The starting design is a 63-residue helical minibinder that sits against a DUF1840 domain-containing protein from Alcaligenaceae, meeting it with its first helix, its third helix and the loop leading into the third. None of the binders described here has been made or assayed, so every structure and every effect on binding is a prediction.

Target sequence: MIVTFRSKAAGAVIMLGEHAKPLLELAGKPSDIAGGTRGVFTPEQLGEAIRRIEAALGNERDPQFDETDPVEKEKAARYVGLKQRAFPLLDMLRKAHEQQVNVTWES

Starting binder sequence: MTEKDRKKLEEIFEKKFKPVDEDDSDEAIEKVIKENSNSYLNLSNMSLQSFRYQKKYLKSLLQ

Predicted structure:
Amino acid sequence: MIVTFRSKAAGAVIMLGEHAKPLLELAGKPSDIAGGTRGVFTPEQLGEAIRRIEAALGNERDPQFDETDPVEKEKAARYVGLKQRAFPLLDMLRKAHEQQVNVTWES
Amino acid sequence: MTEKDRKKLEEIFEKKFKPVDEDDSDEAIEKVIKENSNSYLNLSNMSLQSFRYQKKYLKSLLQ
Repeated sequence: MIVTFRSKAAGAVIMLGEHAKPLLELAGKPSDIAGGTRGVFTPEQLGEAIRRIEAALGNERDPQFDETDPVEKEKAARYVGLKQRAFPLLDMLRKAHEQQVNVTWES
Repeated sequence: MTEKDRKKLEEIFEKKFKPVDEDDSDEAIEKVIKENSNSYLNLSNMSLQSFRYQKKYLKSLLQ
């Protein structure tokens, strides 16, 4: 399942539903909504959603890479963890909050 | 990931993100963002960093 996030404030963001669900749950959506086919963050919900995601990301550590080693440098360039997956969505939520517009998603 | 989902992601990547694989300068990315402002995936107002992370994410899924 592919989930598409949309807002007037930012370009569309795509992720697998298995990646979107935990982020939506962190942001405060119940599991049946976070695993559902569509939803919305209204402007009133965005501030808390952002704070919750930021807190969860602050607890995550990325792997360390020795970038003086070419093999390790290539691994660092290819690494995609939770912070990297979440960044486009978090950026959308922040911009939508600033502009006081909805964020919607659908699959 | 289902085969249907994989094919859809491949189509999106080929159309929207692969053109900047060789030239990933800010100028090249900005051009792709403008060209897709009124398309299926409206990229209007996407930051450069968000675009780079989205591209990296899709590449990792398709490898």

The binder's first helix covers target Ile2 and Ile14, and its loop forms backbone hydrogen bonds with target Arg6, Gly11 and Ala12. The third helix lies between the target strand running from Val13 to Leu16 and the target helix bearing Phe87, Pro88 and Asp91. Each trial modifies the reference, meaning the best design so far, and is compared with it.

Trial 1 puts glutamate in place of Tyr57 and arginine in place of Gln63. From the third helix, Tyr57 rests against target Met15, His19, Val80 and Arg85 and hydrogen-bonds to His19 and the Leu16 backbone; the terminal Gln63 bonds to target Arg78. Predicted affinity falls. Glu57 keeps the His19 bond and forms a salt bridge with Arg85 but loses Met15 and Leu16, while Arg63 finds no stable partner. The charge pair apparently cannot repay the combined losses.

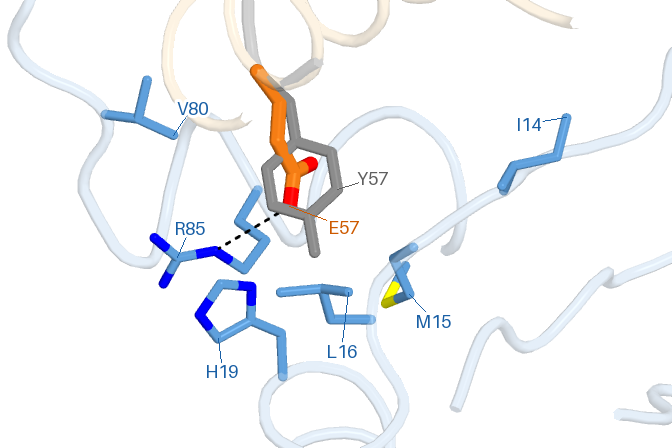
Glutamate (orange) in place of Tyr57 (gray), with target residues including Met15, His19 and Arg85 in blue. In every panel, a dashed line is a polar contact in that particular model; the text counts only contacts that most of the models share.

Trial 2 has serine in place of Asn42 and valine in place of Lys56. Asn42 pairs backbone to backbone with target Ala12, and Lys56 hydrogen-bonds to the backbone of target Ala76, Ala77 and Tyr79. The swaps are predicted to be tolerated, with no real change. These bonds all disappear and Val56 only grazes target Arg78 and Val80, suggesting that the bonds contribute little net stability.

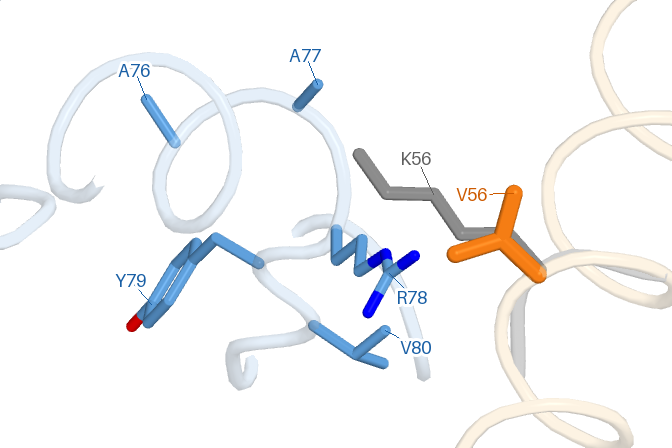
Valine in place of Lys56, beside target Ala76 through Val80.

Trial 3 sets threonine in place of Leu43 and histidine in place of Asn45, both in the loop. Leu43 brushes target Gly11 and Ala12, while Asn45 touches target Ala10 and bonds to the backbone of target Lys8. Predicted affinity stays about level. His45 retains only the Ala10 contact, and binder Tyr40 loses its bond to target Arg6, so neither hydrogen bond seems essential.

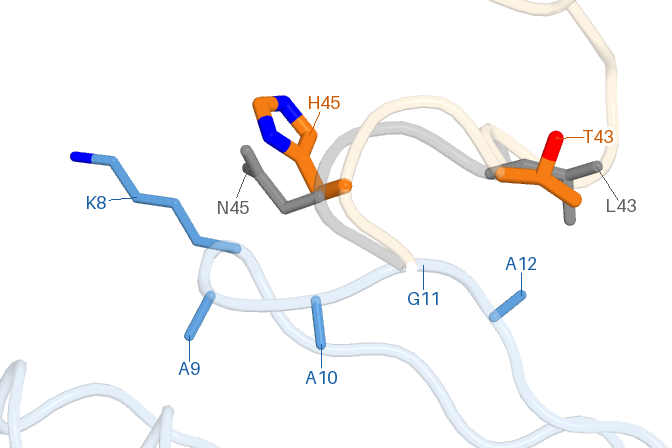
Histidine in place of Asn45 and threonine in place of Leu43, along target Lys8 through Ala12.

Trial 4 introduces asparagine in place of Gln54 and leucine in place of Tyr57. Gln54 lies on target Val13 and Ile14 and bonds to the Ile14 backbone, a helical turn from the tyrosine's bonds to target Leu16 and His19. The calculation strongly disfavors the pair. No reliable bound arrangement emerges. Asparagine may be too short to reach the strand and leucine has no hydroxyl, but their effects cannot be separated.

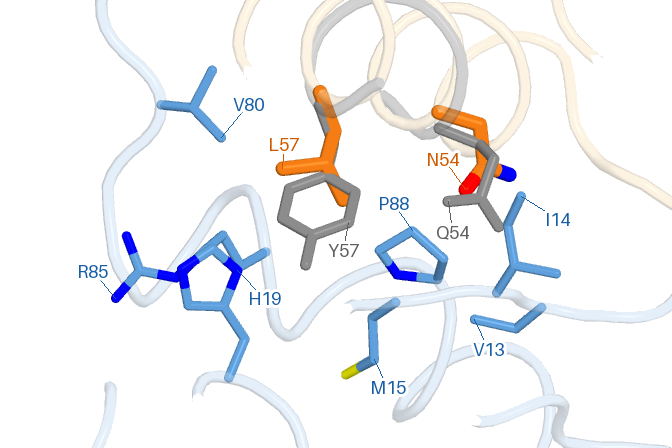
Leucine in place of Tyr57 and asparagine in place of Gln54, near target Val13, Ile14, Met15 and His19.

Trial 5 uses isoleucine in place of binder Lys8 and glycine in place of Asn45. The lysine leans from the first helix onto target Ile2, and the asparagine contacts target Lys8 and Ala10. Predicted affinity rises, and this design becomes the reference. Ile8 still meets Ile2, Gly45 touches the target only lightly, and binder Ser60 now reaches target Val80. A nonpolar side chain may suit Ile2 better, and glycine may relax the loop; either could account for the gain.

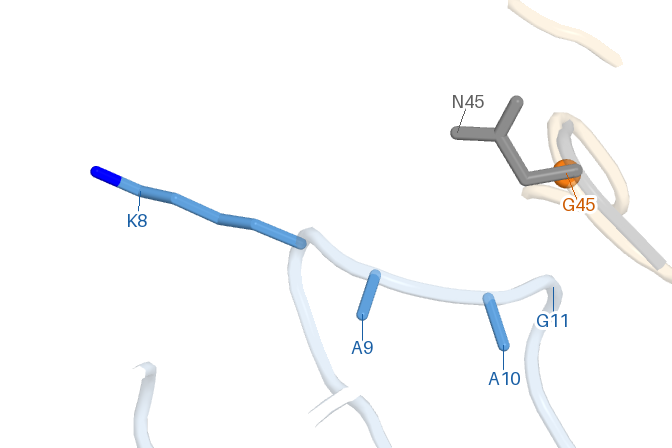
Glycine in place of Asn45, next to target Lys8 through Gly11.

Trial 6 puts glutamine in place of Tyr53 and histidine in place of Lys56. Tyr53 covers target Gln84, Phe87 and Pro88, and Lys56 bonds to the backbone of target Ala77 and Tyr79. The calculation shows no clear preference. Gln53 covers the same patch and His56 keeps both bonds, which probably explains the tolerance.

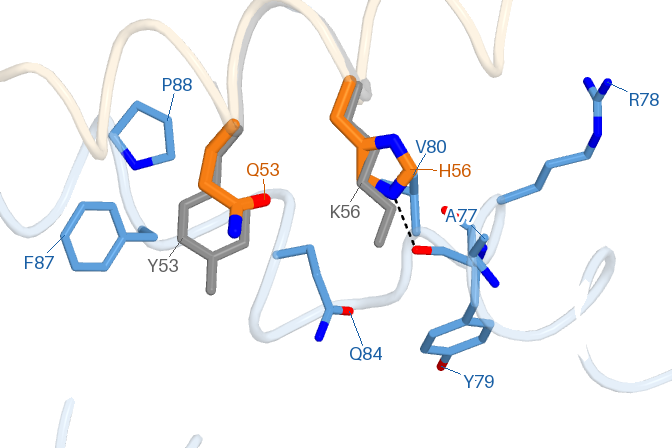
Histidine in place of Lys56 and glutamine in place of Tyr53, with target Ala77 through Val80, Gln84, Phe87 and Pro88.

Trial 7 combines arginine in place of Tyr53 with glutamine in place of Tyr57. The first ring lies over target Phe87 and Pro88, the second against target Met15, His19 and Arg85. Predicted affinity falls steeply. The binder cannot be placed with confidence, so its new contacts are unknown. Loss of Tyr57 is a plausible cause, given the earlier trials, although the arginine may contribute.

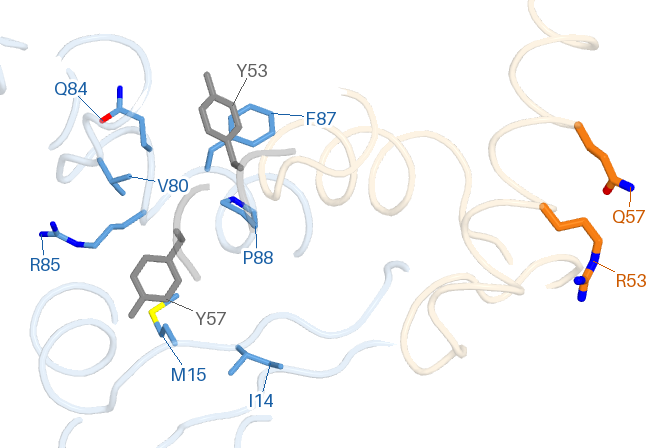
Glutamine in place of Tyr57 and arginine in place of Tyr53, overlaid on the reference pose near target Met15, Arg85, Phe87 and Pro88.

Trial 8 has tyrosine in place of Asn42 and phenylalanine in place of Ser50. Asn42 pairs with target Ala12, while Ser50, on the third helix, touches target Pro88 and hydrogen-bonds to Asp91. The change is predicted to be damaging. Phe50 reaches target Val13 but cannot bond to Asp91, and binder residues 40 to 42 lose their hold on the target. The lost hydroxyl and the disturbed loop probably outweigh the added nonpolar contact.

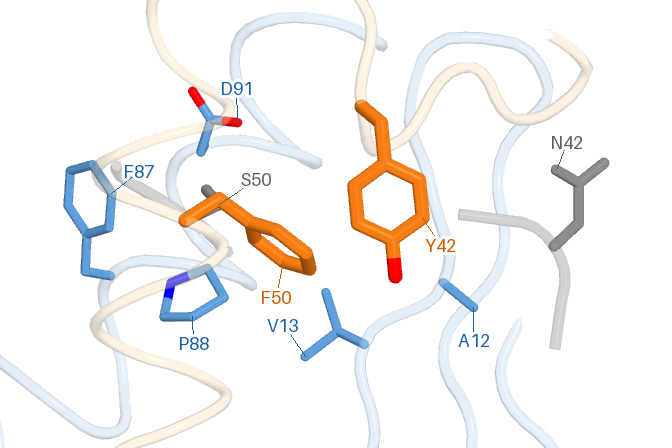
Phenylalanine in place of Ser50 and tyrosine in place of Asn42, with target Ala12, Val13, Pro88 and Asp91.

Trial 9 brings tryptophan in place of both Leu9, which touches target Ile2, and Tyr57, which bonds to target Leu16 and His19. This variant is heavily disfavored by the calculation. It has no dependable pose to inspect. Tryptophan is larger than tyrosine and lacks its hydroxyl, so an aromatic ring alone may not suffice at position 57, though crowding at position 9 is also possible.

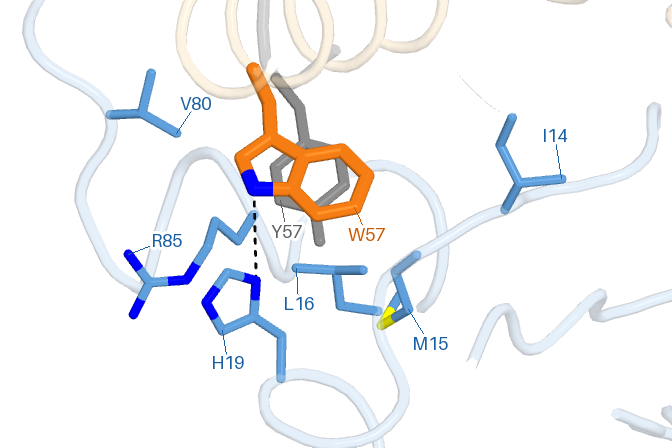
Tryptophan in place of Tyr57, among target Met15, Leu16, His19 and Arg85.

Trial 10 sets leucine in place of binder Met1 and tyrosine in place of Met46. These methionines touch target Leu16 and Gly11, respectively. Predicted affinity falls. Both contacts survive, and Tyr46 even adds a hydrogen bond to the backbone of target Ala12. Farther away, binder Lys56 no longer rests on target Tyr79, nor Ser60 on target Val80, but the contacts offer no clear explanation.

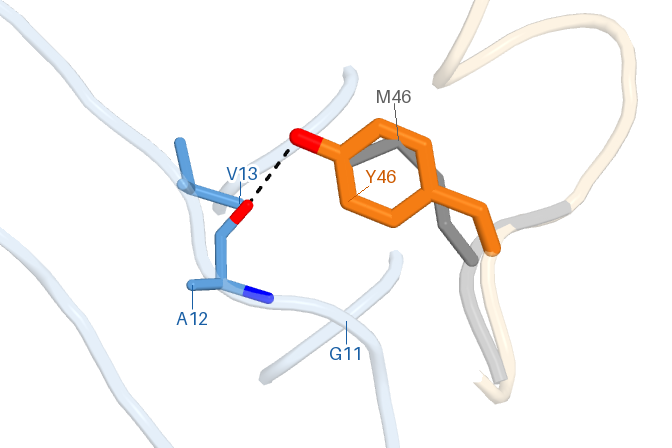
Tyrosine in place of Met46, beside target Gly11, Ala12 and Val13.

Trial 11 introduces phenylalanine in place of Leu43 and arginine in place of Gln63. Both old residues make only glancing contact, the first with target Gly11 and Ala12 and the second with target Arg78. Computed affinity is essentially unchanged. Phe43 remains peripheral, and Arg63 lies against Arg78, where repulsion between like charges may offset the closer contact.

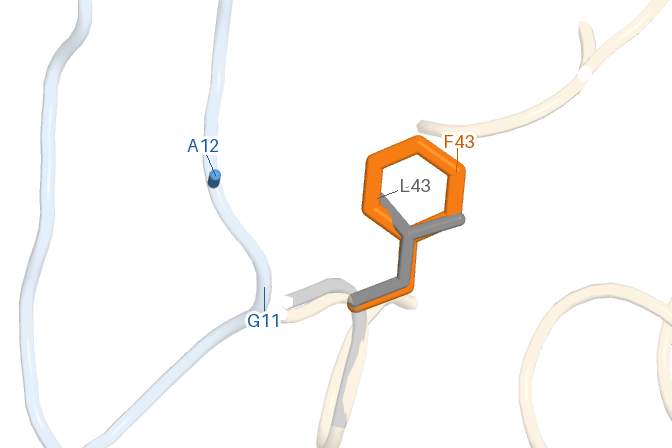
Phenylalanine in place of Leu43, near target Gly11 and Ala12.

Trial 12 uses isoleucine in place of Leu43, at the fringe of target Gly11 and Ala12, and tryptophan in place of Ser50, a partner of target Pro88 and Asp91. The pair is predicted to be severely damaging. Trp50 touches target Val13 and Pro88, but neither it nor binder Ser47 bonds to Asp91, and binder Ser44 loses its backbone bond to target Gly11. As with phenylalanine, a large ring here seems to push the neighboring loop out of position.

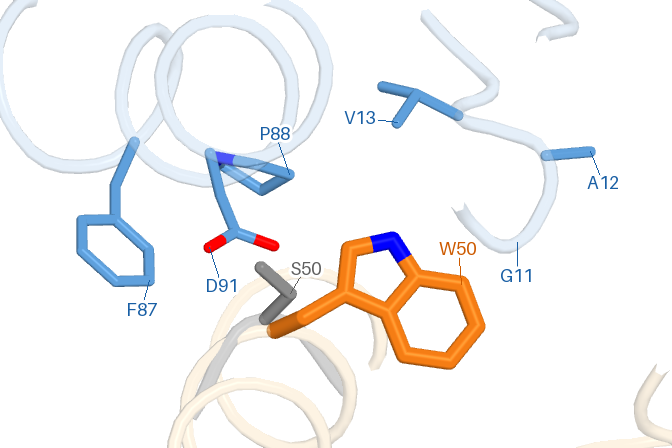
Tryptophan in place of Ser50, with target Gly11, Val13, Pro88 and Asp91.

Trial 13 puts asparagine back in place of Gly45 and phenylalanine in place of Tyr53. The glycine skims the target around Ala10, and the tyrosine covers target Gln84, Phe87 and Pro88. The calculation disfavors the result. Phe53 keeps the same partners, and Asn45 settles on Ala10. This fits a benefit from glycine in trial 5, although removal of the tyrosine hydroxyl could also matter.

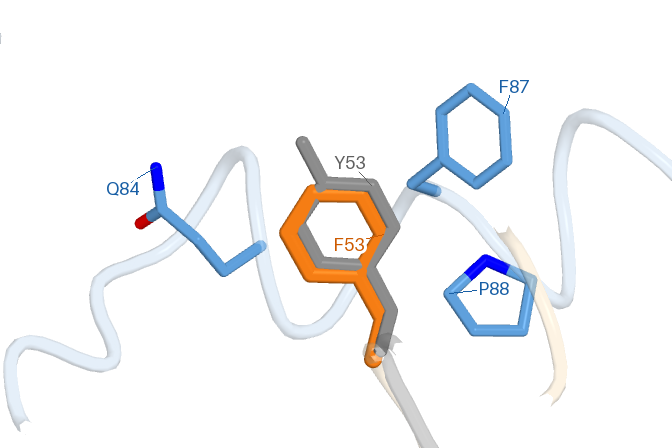
Phenylalanine in place of Tyr53, against target Gln84, Phe87 and Pro88.

Trial 14 has tyrosine in place of binder Lys16 and threonine in place of Ser50. Lys16, on the first helix, has no lasting contact with the target, whereas Ser50 meets target Pro88 and Asp91. Predicted affinity rises sharply, and both swaps pass into the reference. Thr50 keeps the Pro88 contact and the Asp91 bond. Binder Gln54 shifts its packing from target Ile14 to Val13 and Pro88, and binder Leu58 takes up Ile14. Threonine plausibly improves the fit by adding a methyl group while keeping the hydroxyl. Tyr16 also lacks steady contact, but an indirect contribution cannot be excluded.

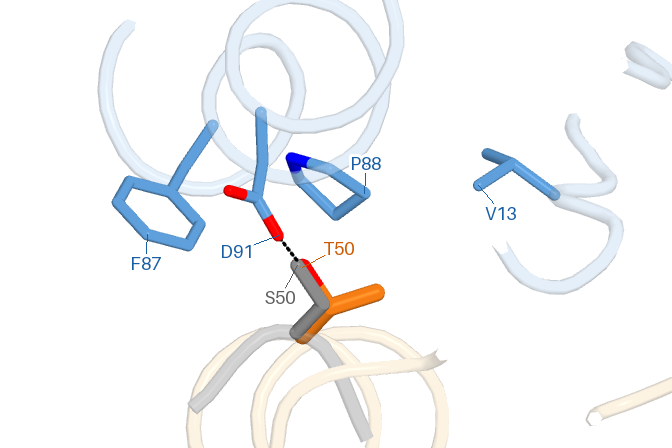
Threonine in place of Ser50, with target Val13, Phe87, Pro88 and Asp91.

Trial 15 sets valine in place of Ile8, which rests on target Ile2, and isoleucine in place of Gln63, which grazes target Arg78. The swaps are predicted to be damaging. Val8 still meets Ile2, Ile63 has no stable partner, and binder Gln54 slips off target Pro88. The smaller valine may cover Ile2 less well, but its effect is not isolated.

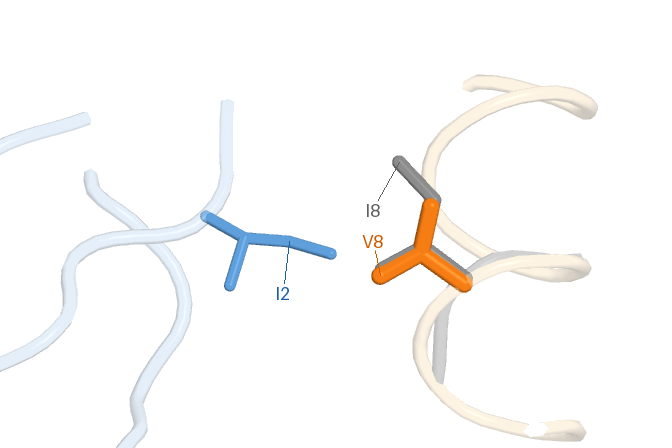
Valine in place of Ile8, next to target Ile2.

Trial 16 combines phenylalanine in place of Ile12 with glutamate in place of Ser44. Ile12 touches target Ile14, and Ser44 pairs with the backbone of target Gly11. Predicted affinity holds roughly steady. Both interactions persist, presumably because phenylalanine is also nonpolar and the bond at position 44 does not involve the side chain.

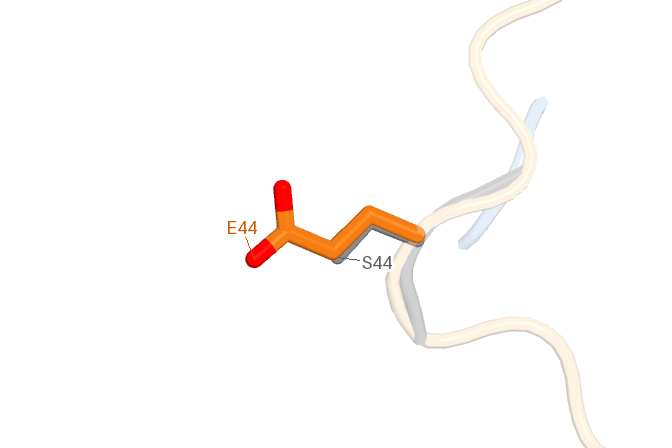
Glutamate in place of Ser44, with no target residue near enough to be shown.

Trial 17 puts glutamate in place of both Asp5 and Ile8. Each touches target Ile2, and Asp5 also bonds to the backbone of target Met1. The calculation neither favors nor disfavors the pair. The glutamates preserve these contacts, perhaps by laying their methylene groups against Ile2. Position 8 therefore does not appear to require a strictly nonpolar residue.

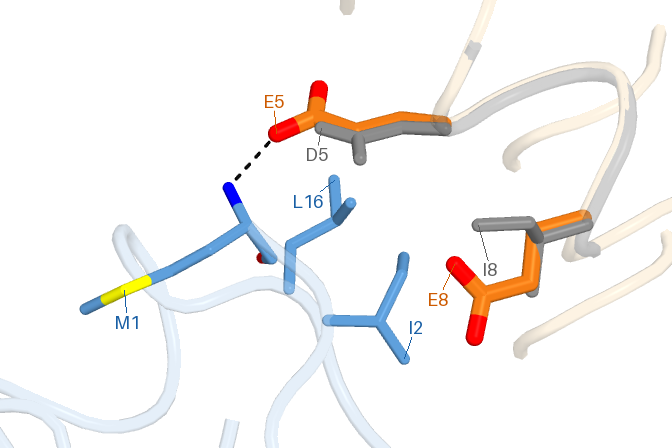
Glutamate in place of Asp5 and of Ile8, with target Met1, Ile2 and Leu16.

Trial 18 introduces methionine in place of Tyr40 and glutamine in place of Leu61. Tyr40 bonds through its backbone to target Arg6, and Leu61, late in the third helix, lies on target Leu16. Predicted affinity falls. Both contacts remain and binder Leu9 gains one with Leu16, but binder Leu58 leaves target Ile14. A polar amide is probably a poorer neighbor for Leu16, although losing the ring at position 40 may also carry a cost.

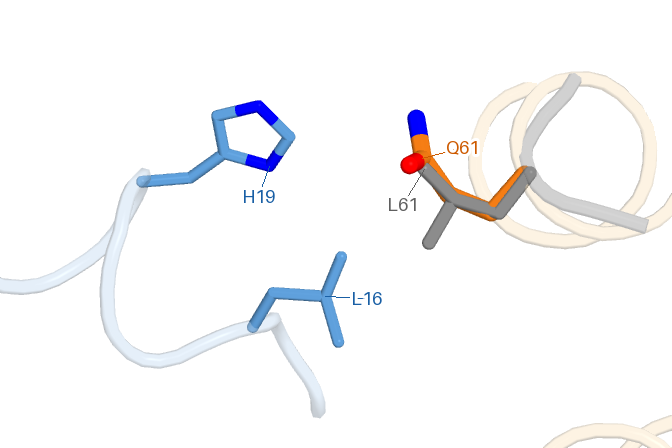
Glutamine in place of Leu61, beside target Leu16 and His19.

The best design overall is that of trial 14, with isoleucine in place of Lys8, tyrosine in place of Lys16, glycine in place of Asn45 and threonine in place of Ser50. The calculation strongly favors it over the starting design and models its interface with confidence.

Final binder sequence: MTEKDRKILEEIFEKYFKPVDEDDSDEAIEKVIKENSNSYLNLSGMSLQTFRYQKKYLKSLLQ

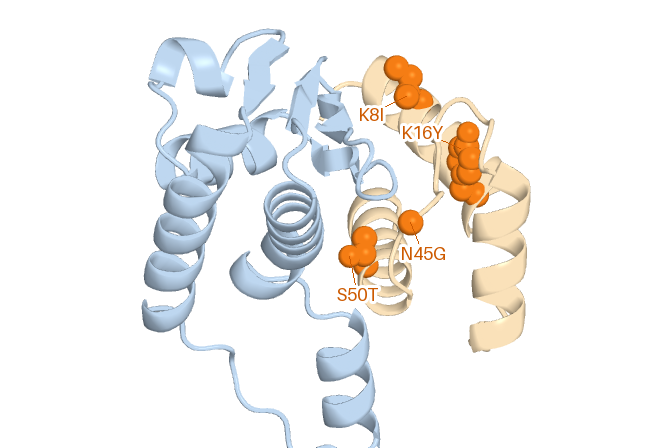
The whole final complex, with the target in pale blue, the binder in pale orange and the side chains that differ from the start as orange spheres.

Against this target, the predictions favor an interface carried by the binder's third helix. They favor tyrosine at position 57, with its ring against target Met15 and Arg85 and its hydrogen bonds to His19 and the Leu16 backbone. Every variant lacking it fares worse, though each carries a second swap. At position 50 they favor a small hydroxyl-bearing residue facing target Pro88 and Asp91, with threonine in the best design. That design also keeps Gln54 bonded to the target strand, Leu58 and Leu61 on target Ile14 and Leu16, and glycine at loop position 45.

The predictions leave more freedom at binder positions 42 to 44, which act through the backbone or hardly at all, and at position 56. They also accept glutamate at 5 and 8, phenylalanine at 12 and glutamine at 53. They argue against bulky rings at 50, against replacing Tyr57 even with another aromatic residue and, less firmly, against a polar residue at 61. An added salt bridge or hydrogen bond does not by itself ensure higher predicted affinity.